# Substitutions in a nanobody against an AbiEii/AbiGii family nucleotidyl transferase

The starting design was a 124-residue nanobody (VHH) that had no reliable pose on its target, a nucleotidyl transferase of the AbiEii/AbiGii toxin family from Thermoleophilia. Every structure here was modeled, and every verdict on binding is a prediction drawn from those models, with nothing measured.

Target sequence: MASEPGFDPLAILRVLAHHTVPYVVVGGFAVAAHKVVRATRDLDLVTDRTWRAAQRLAAALIDLEAEPIGDEAVTWTPEVLARPINVRIATRYGEVHLLNATDGIPSYLAMDRVTVRVENVDVSVASLDAVRAMKRAAGRPKDLIDLAELEVIHGPAK

Starting nanobody: QVQLQESGGGLVQAGDSLRLSCAASGRTFNLSNSGWFRQAPGKEREFVAGIVLSSGGTHYADFVKGRFTISRDNVKNTVYLQMNSLKPEDTAVYYCAASDGWVFEFPAGSFDYWGQGTQVTVSS

Backbone model:
Amino acid sequence: MASEPGFDPLAILRVLAHHTVPYVVVGGFAVAAHKVVRATRDLDLVTDRTWRAAQRLAAALIDLEAEPIGDEAVTWTPEVLARPINVRIATRYGEVHLLNATDGIPSYLAMDRVTVRVENVDVSVASLDAVRAMKRAAGRPKDLIDLAELEVIHGPAK
Amino acid sequence: QVQLQESGGGLVQAGDSLRLSCAASGRTFNLSNSGWFRQAPGKEREFVAGIVLSSGGTHYADFVKGRFTISRDNVKNTVYLQMNSLKPEDTAVYYCAASDGWVFEFPAGSFDYWGQGTQVTVSS
């Protein structure tokens, strides 16, 4: 019987840290890291696309036993990972999304971030202002709910 | 689509040990987190212990440190709470909870599935 393990984003983040992968967490995990009460089912990342960062990400994805989700044939090479791509990835610890080519999501270099300590793991997370900006740009009903909850917790956006 | 059944509660004396069990049935393959909460009369439900089902990583409320241990048996789809050195203030209804998604810091509102609860009473 093939068992699909549940989602363990801290296990994913530990592998990224072991390989010194430069990343910023965005999306639902980032919203939850800013104290919104919610469960998350995938880990959304913006990653540095310099050649050396792409090499590190490639090694991490190999250790995660990563496979692309969908019909697209993607290899974990620096040539591919240095490009501005979006890809959904199945790993041994759950689903990761690379969001390096999405309108409304800043590049790694442009992304304001904070370090958040989660259960003894230091996690690079989009800042509150960056999360709000990305949710406003996306504008889906779910995003507006997240914005409202962030406003309740942290006050209005500046 | 997931049902949770607690067992193992009862009346014990201060200093005793008790082991709670939570058996999951239904679509259990998607569960990411499980945990125990408790509610004493007149108080809000509070987090006791949590576990990440894939990795076995555990998390405990401050008041529990060192006395309770959460564990899992993925073959039986069962989560356990071993409670040692019980105190009268541990008297509560204990609830098992589970979620399809991963949850930060185990707030009750993040959990999708709940058991009916099992009473633990600790007399002095």
């Amino acid at each position: 019987m093939a068992s699909e393990p549940g989602f363990d984003p801290l296990a994913i983040l530990r592998v990224l840290a072991h390989h010194t992968v430069p990343y910023v967490v965005v999306g639902g995990f980032a919203v939850a890291a800013h104290k919104v009460v919610r469960a998350t089912r995938d880990l959304d990342l913006v990653t540095d696309r310099t050649w050396r960062a792409a090499q590190r990400l490639a090694a991490a994805l190999i250790d995660l036993e990563a496979e692309p989700i969908g019909d697209e044939a993607v290899t974990w090479t620096p040539e591919v990972l240095a490009r501005p791509i979006n890809v959904r990835i199945a790993t041994r610890y759950g689903e990761v999304h690379l969001l390096n080519a999405t309108d409304g999501i800043p590049s790694y270099l442009a992304m304001d971030r904070v370090t958040v300590r989660v259960e003894n793991v230091d996690v690079s997370v989009a800042s509150l202002d960056a999360v709000r900006a990305m949710k406003r740009a996306a504008g889906r009903p779910k995003d507006l709910i997240d914005l409202a909850e962030l406003e309740v917790i942290h006050g209005p956006a500046k | 689509q997931v049902q949770l059944q607690e067992s193992g509660g009862g009346l014990v004396q201060a200093g005793d040990s008790l082991r709670l069990s939570c058996a999951a049935s239904g679509r259990t393959f998607n569960l990411s987190n499980s945990g125990w909460f408790r509610q004493a009369p007149g108080k809000e439900r509070e987090f006791v212990a949590g576990i990440v089902l894939s990795s076995g990583g555990t998390h405990y409320a401050d008041f529990v440190k060192g006395r309770f241990t959460i564990s899992r048996d993925n073959v039986k789809n069962t989560v356990y709470l071993q409670m040692n050195s019980l105190k009268p203030e541990d008297t509560a209804v204990y609830y098992c909870a589970a979620s399809d998604g991963w949850v930060f810091e185990f707030p009750a509102g993040s959990f999708d599935y709940w058991g009916q609860g099992t009473q633990v009473t600790v007399s002095s």

Residues are numbered sequentially along each chain, without an antibody numbering scheme. Each mutant was built on the incumbent, the best design up to that point, and compared with it. All substitutions were in the binder.

## Across the CDR loops

S55V replaced a small polar CDR2 residue with a branched hydrophobic one. Ser55 had no assignable contacts, since the incumbent lacked a settled pose. With S55V introduced, the predicted affinity for the target fell. The mutant's placement was also uncertain, so no contact could explain the loss.

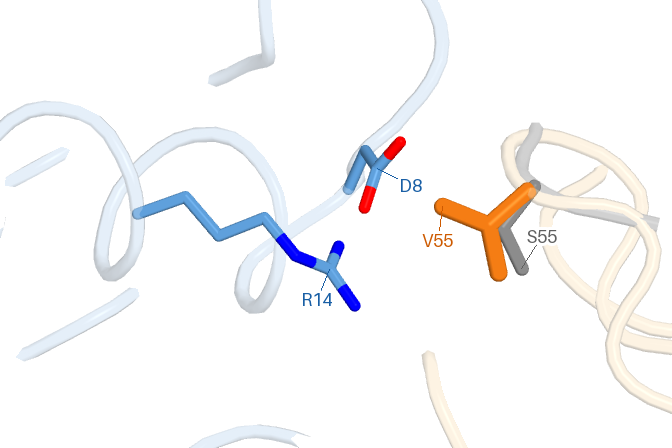
S55V near the target's Asp8 and Arg14, with the old binder laid onto the new pose, the old side chain in gray, the new one in orange and target residues in blue. Each close-up shows one of several predicted models, with close polar atoms joined by dashes; the text goes by what most predictions agree on, which may be fewer bonds.

The next mutant combined S32N in CDR1, V52F in CDR2, and S99T and V103Y in CDR3, enlarging four side chains that had no established partners. Due to these substitutions, the modeled interaction was undermined. No dependable pose emerged, and the blame could not be assigned to any one of them.

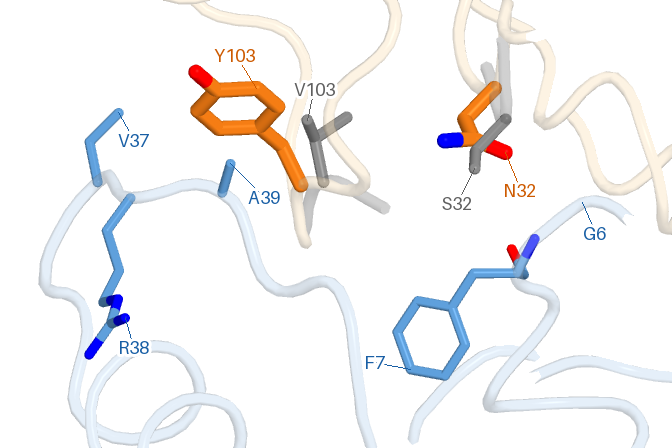
V103Y and S32N, shown with the target's Gly6, Phe7, Val37, Arg38 and Ala39.

## The CDR3 loop

G101V added a side chain at Gly101, whose contacts were likewise unknown. It was predicted to be unfavorable for binding, and the pose stayed unresolved. Glycine allows backbone shapes that valine does not, so the loop may have lost useful freedom.

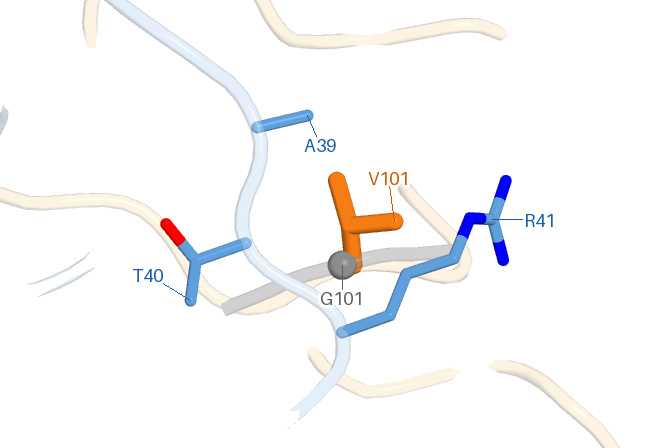
G101V, shown with the target's Ala39, Thr40 and Arg41.

F104L exchanged an aromatic ring with no defined partner for a smaller aliphatic group. In this case, predicted binding got worse. The model again failed to place the binder convincingly, leaving the cause open.

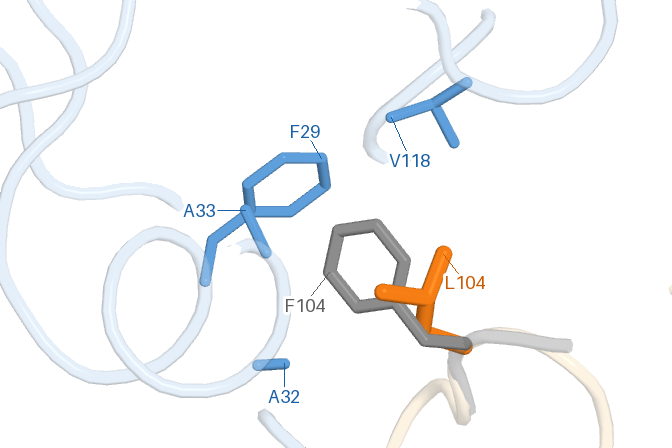
F104L, shown with the target's Phe29, Ala32, Ala33 and Val118.

S99D put a negative charge at Ser99, another residue without assigned contacts. Applied to this binder, it was predicted to be detrimental to binding. There was no trustworthy pose from which to read a reason.

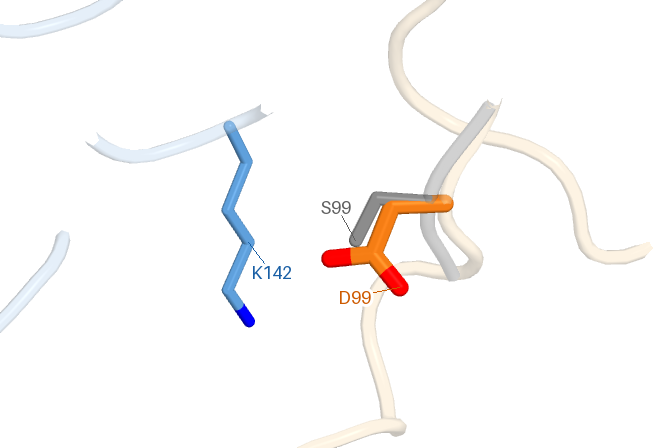
S99D near the target's Lys142, with the old binder laid onto the new pose.

W102F reduced the size of the aromatic side chain at Trp102, which had no established contacts either. With W102F introduced, the predicted affinity rose, and the mutant became the incumbent. The binder now adopted a credible pose. Phe102 lay against the target's Phe7, Pro9, Leu10 and Phe29, and its backbone hydrogen-bonded to that of the target's Thr40. The smaller, wholly nonpolar ring probably fitted this hydrophobic cluster better than the indole, letting the two backbones meet.

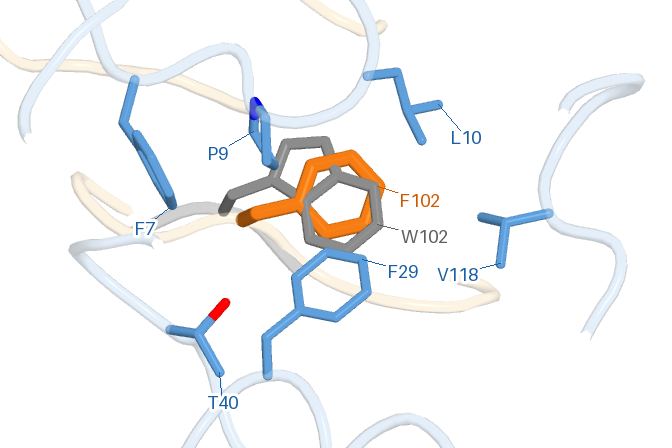
W102F, shown with the target's Phe7, Pro9, Leu10, Phe29, Thr40 and Val118.

P107E replaced a proline that rested on the target's Val37 with a flexible, charged residue. Due to P107E, the computed interaction was weakened, and the pose became uncertain. Losing the proline's rigidity may have unsettled the loop, at least with these neighboring residues.

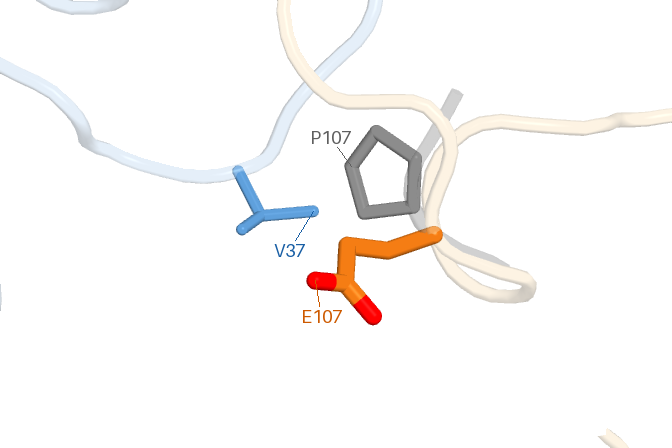
P107E, shown with the target's Val37.

S110V removed the hydroxyl of Ser110, a residue that touched the target's Arg38 and hydrogen-bonded to its backbone. The substitution was predicted to be roughly neutral for binding and was not kept. Val110 contacted the target's Val37 and Arg38, while the binder's Val103 gained packing against the target's Ala39. The added nonpolar contact apparently offset the lost hydrogen bond.

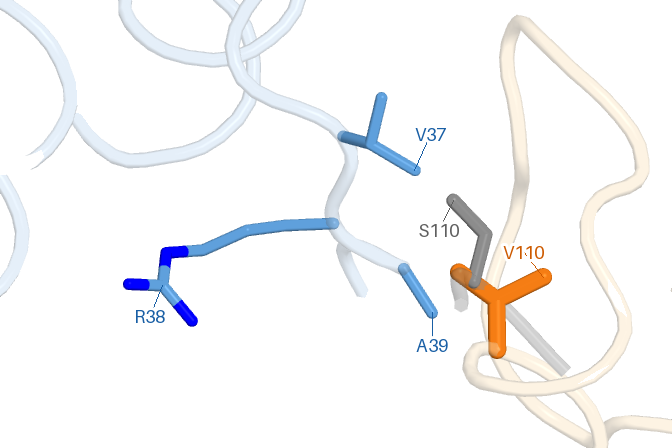
S110V, shown with the target's Val37, Arg38 and Ala39.

F104L was then tested on the incumbent carrying W102F, where Phe104 sat against the target's Phe29, Ala32, Ala33 and Val118. Here, predicted binding got worse, and the binder lost its well-defined pose. In this background, leucine may have offered too little surface to hold the loop on that hydrophobic patch.

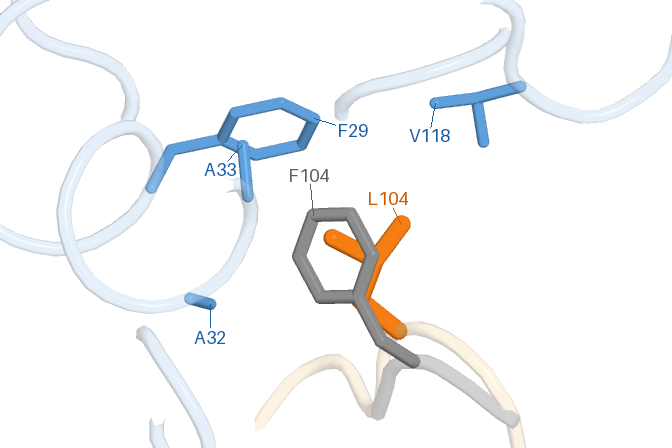
F104L, shown with the target's Phe29, Ala32, Ala33 and Val118.

The following mutant combined F104L, E105L, P107E and S110V. Phe104, Pro107 and Ser110 had the contacts just described, while Glu105 only grazed the target's Lys35. Applied to this binder, the set was predicted to be beneficial for binding, and all four substitutions entered the incumbent. Leu104 covered the same patch as the phenylalanine, and Leu105 lay along the target's Lys35 and Val37. Glu107 kept the contact with the target's Val37, and Val110 touched both that residue and Arg38. In CDR2, Ser54 lost its packing against the target's Asp8.

Individually, F104L and P107E had been predicted to hurt and S110V to make little difference. One reading was that Leu105 supplied enough hydrophobic contact to steady the loop and make the others tolerable. E105L was never tested alone, however, so the gain could be credited only to the combination.

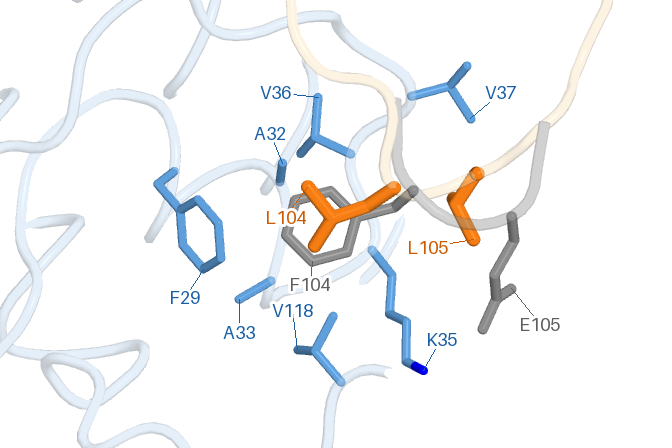
F104L and E105L, shown with the target's Phe29, Ala32, Ala33, Lys35, Val36, Val37 and Val118.

## The loops around the target's N-terminal segment and Ala39

N30S shortened Asn30 in CDR1, which only brushed the target's Gly6. With N30S introduced, the predicted affinity held about steady, and the incumbent was retained. Ser30 made no persistent contact, suggesting that the asparagine had contributed little.

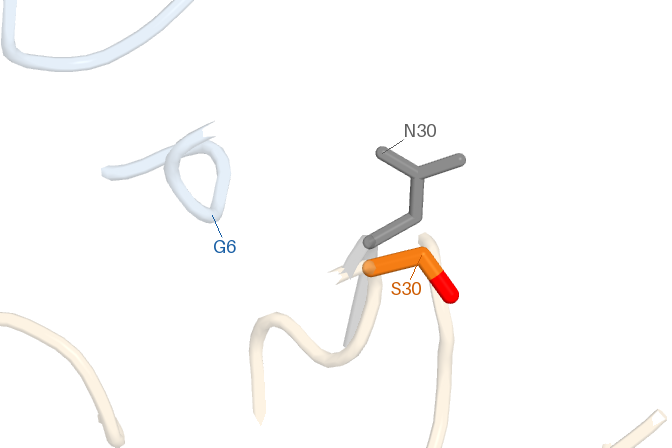
N30S, shown with the target's Gly6.

S54R put a long, positively charged side chain in CDR2, where Ser54 touched the target's Pro5 and hydrogen-bonded to its Asp8. The modeled interaction was essentially undisturbed, and the substitution was not adopted. Arg54 formed a salt bridge with the target's Glu4, hydrogen-bonded to the backbone of Glu4 and Pro5, and packed against both as well as Asp8 and Tyr93. The hydrogen bond to Asp8 was gone. That loss, along with the cost of ordering an arginine against a probably mobile terminus, may have cancelled the new contacts.

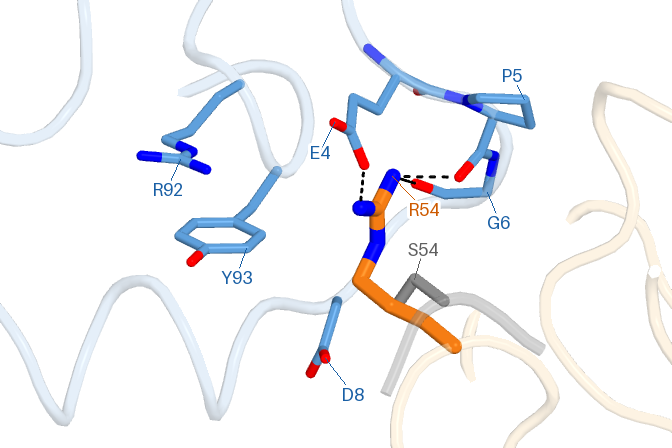
S54R, shown with the target's Glu4, Pro5, Gly6, Asp8, Arg92 and Tyr93.

V103W placed a bulky indole in CDR3, where Val103 made only marginal contact with the target's Ala39. It was predicted to be strongly unfavorable for binding, and the binder could no longer be placed reliably. There was probably little room between the anchoring residues Phe102 and Leu104 and the facing target loop. The earlier mutant containing V103Y was consistent with this, although it carried other changes. A light contact evidently need not mean empty space.

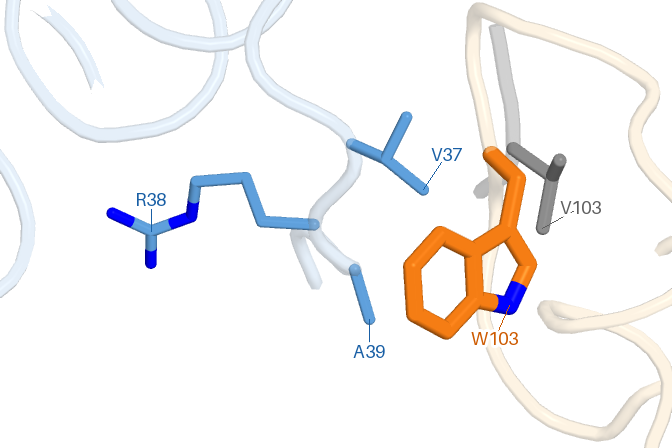
V103W, shown with the target's Val37, Arg38 and Ala39.

S55H introduced an imidazole in CDR2, where Ser55 just reached the target's Asp8. With this substitution, predicted binding got much better, and the mutant became the incumbent. His55 hydrogen-bonded to the target's Asp8 and Glu119 and packed against both, as well as Leu10. The binder's Ser54 also regained its packing on Asp8. Histidine seemed to have the reach and the polar ring nitrogens needed to bridge these carboxylates. The valine tried here earlier could not have made such bonds, though it was tested before the binder had a settled pose.

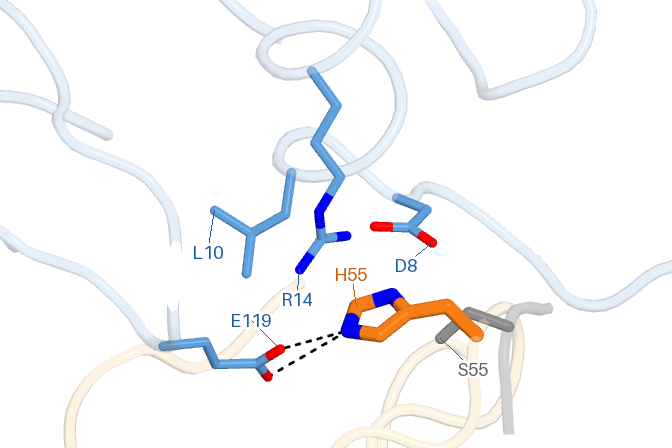
S55H, shown with the target's Asp8, Leu10, Arg14 and Glu119.

Another mutant combined N30F and L31F in CDR1 with S99A and D100S in CDR3. Asn30 skimmed the target's Gly6, and Leu31 shared a backbone hydrogen bond with it. Ser99 lightly touched the target's Ala39 and Arg41, and Asp100 formed a salt bridge with that arginine. Applied to this binder, the set was predicted to be detrimental to binding. Phe30 remained peripheral, Phe31 kept the backbone bond, and Ala99 had no lasting contact. Ser100 offered Arg41 only an uncharged hydrogen bond. Losing the salt bridge was the likeliest cause, but no mutant isolated it.

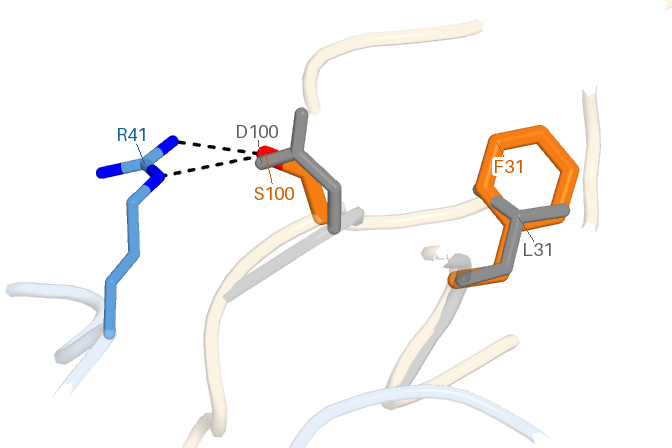
L31F and D100S, shown with the target's Arg41.

S32I made the binder's Ser32 hydrophobic, removing a hydroxyl that bonded to the backbone of the target's Phe7. With S32I introduced, the predicted affinity fell. Ile32 packed against the target's Gly6 and Phe7, but this apparently did not repay the lost hydrogen bond. A short polar side chain seemed better matched to that stretch of backbone.

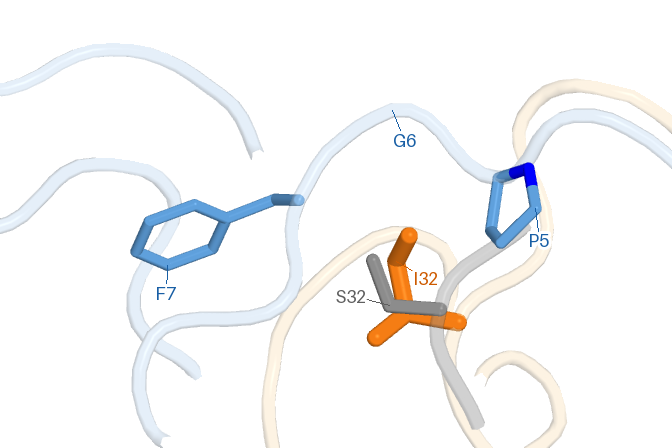
S32I, shown with the target's Pro5, Gly6 and Phe7.

N33S shortened the binder's Asn33, which had no consistent contact with the target. The computed interaction was largely undisturbed, and the incumbent stayed. Ser33 also remained out of contact, and new packing between the binder's Val110 and the target's Ala39 brought no clear benefit.

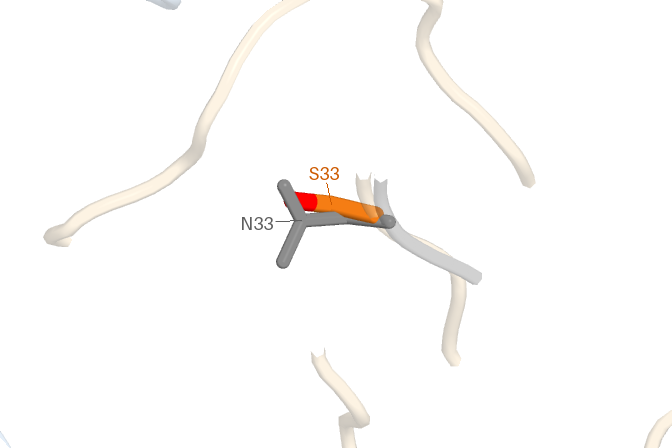
N33S, with no target residue close enough to be drawn.

## The final design

The best design carried S55H, W102F, F104L, E105L, P107E and S110V. It was predicted to bind far better than the starting nanobody, and its interface was modeled with confidence.

Final nanobody: QVQLQESGGGLVQAGDSLRLSCAASGRTFNLSNSGWFRQAPGKEREFVAGIVLSHGGTHYADFVKGRFTISRDNVKNTVYLQMNSLKPEDTAVYYCAASDGFVLLFEAGVFDYWGQGTQVTVSS

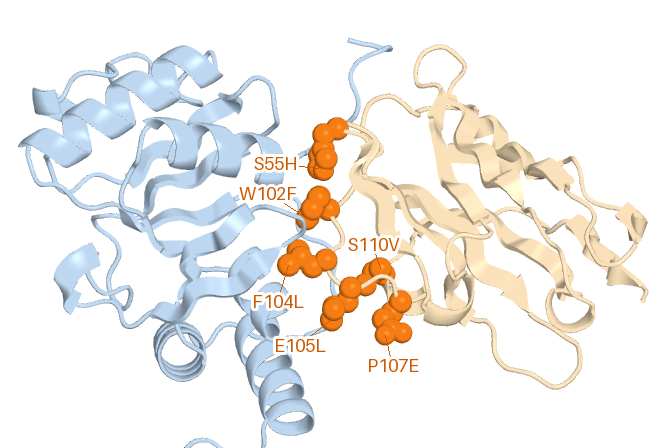
The whole final complex, with the target in pale blue, the binder in pale orange and the side chains that differ from the start as orange spheres.

## What this target wants from a binder

The predictions favored a hydrophobic CDR3 core. Phenylalanine was preferred to tryptophan at binder position 102, where it met the target's Phe7, Pro9, Leu10 and Phe29 and paired its backbone with Thr40. Leu104 covered the target's helical Phe29, Ala32 and Ala33, while Leu105, Glu107 and Val110 lined the target loop around Val37. Those four were favored as a set, so they are best transferred together.

Around this core, the models favored well-placed polar groups. In CDR2, His55 bridged the target's Asp8 and Glu119, supported by hydrogen bonds from Ser54 to Asp8 and from His59 to Glu119. In CDR3, the acidic Asp100 and Asp112 formed salt bridges with the target's Arg41. In CDR1, the Leu31 backbone and the Ser32 hydroxyl bonded to the target backbone at Gly6 and Phe7, respectively.

The predictions argued against a bulky aromatic at binder position 103, a hydrophobic replacement for Ser32, and F104L or P107E on its own. More tentatively, they favored keeping Gly101 and the charge at position 100. Serine at binder position 30 or 33 and arginine at 54 made little predicted difference, even though the arginine reached more of the target.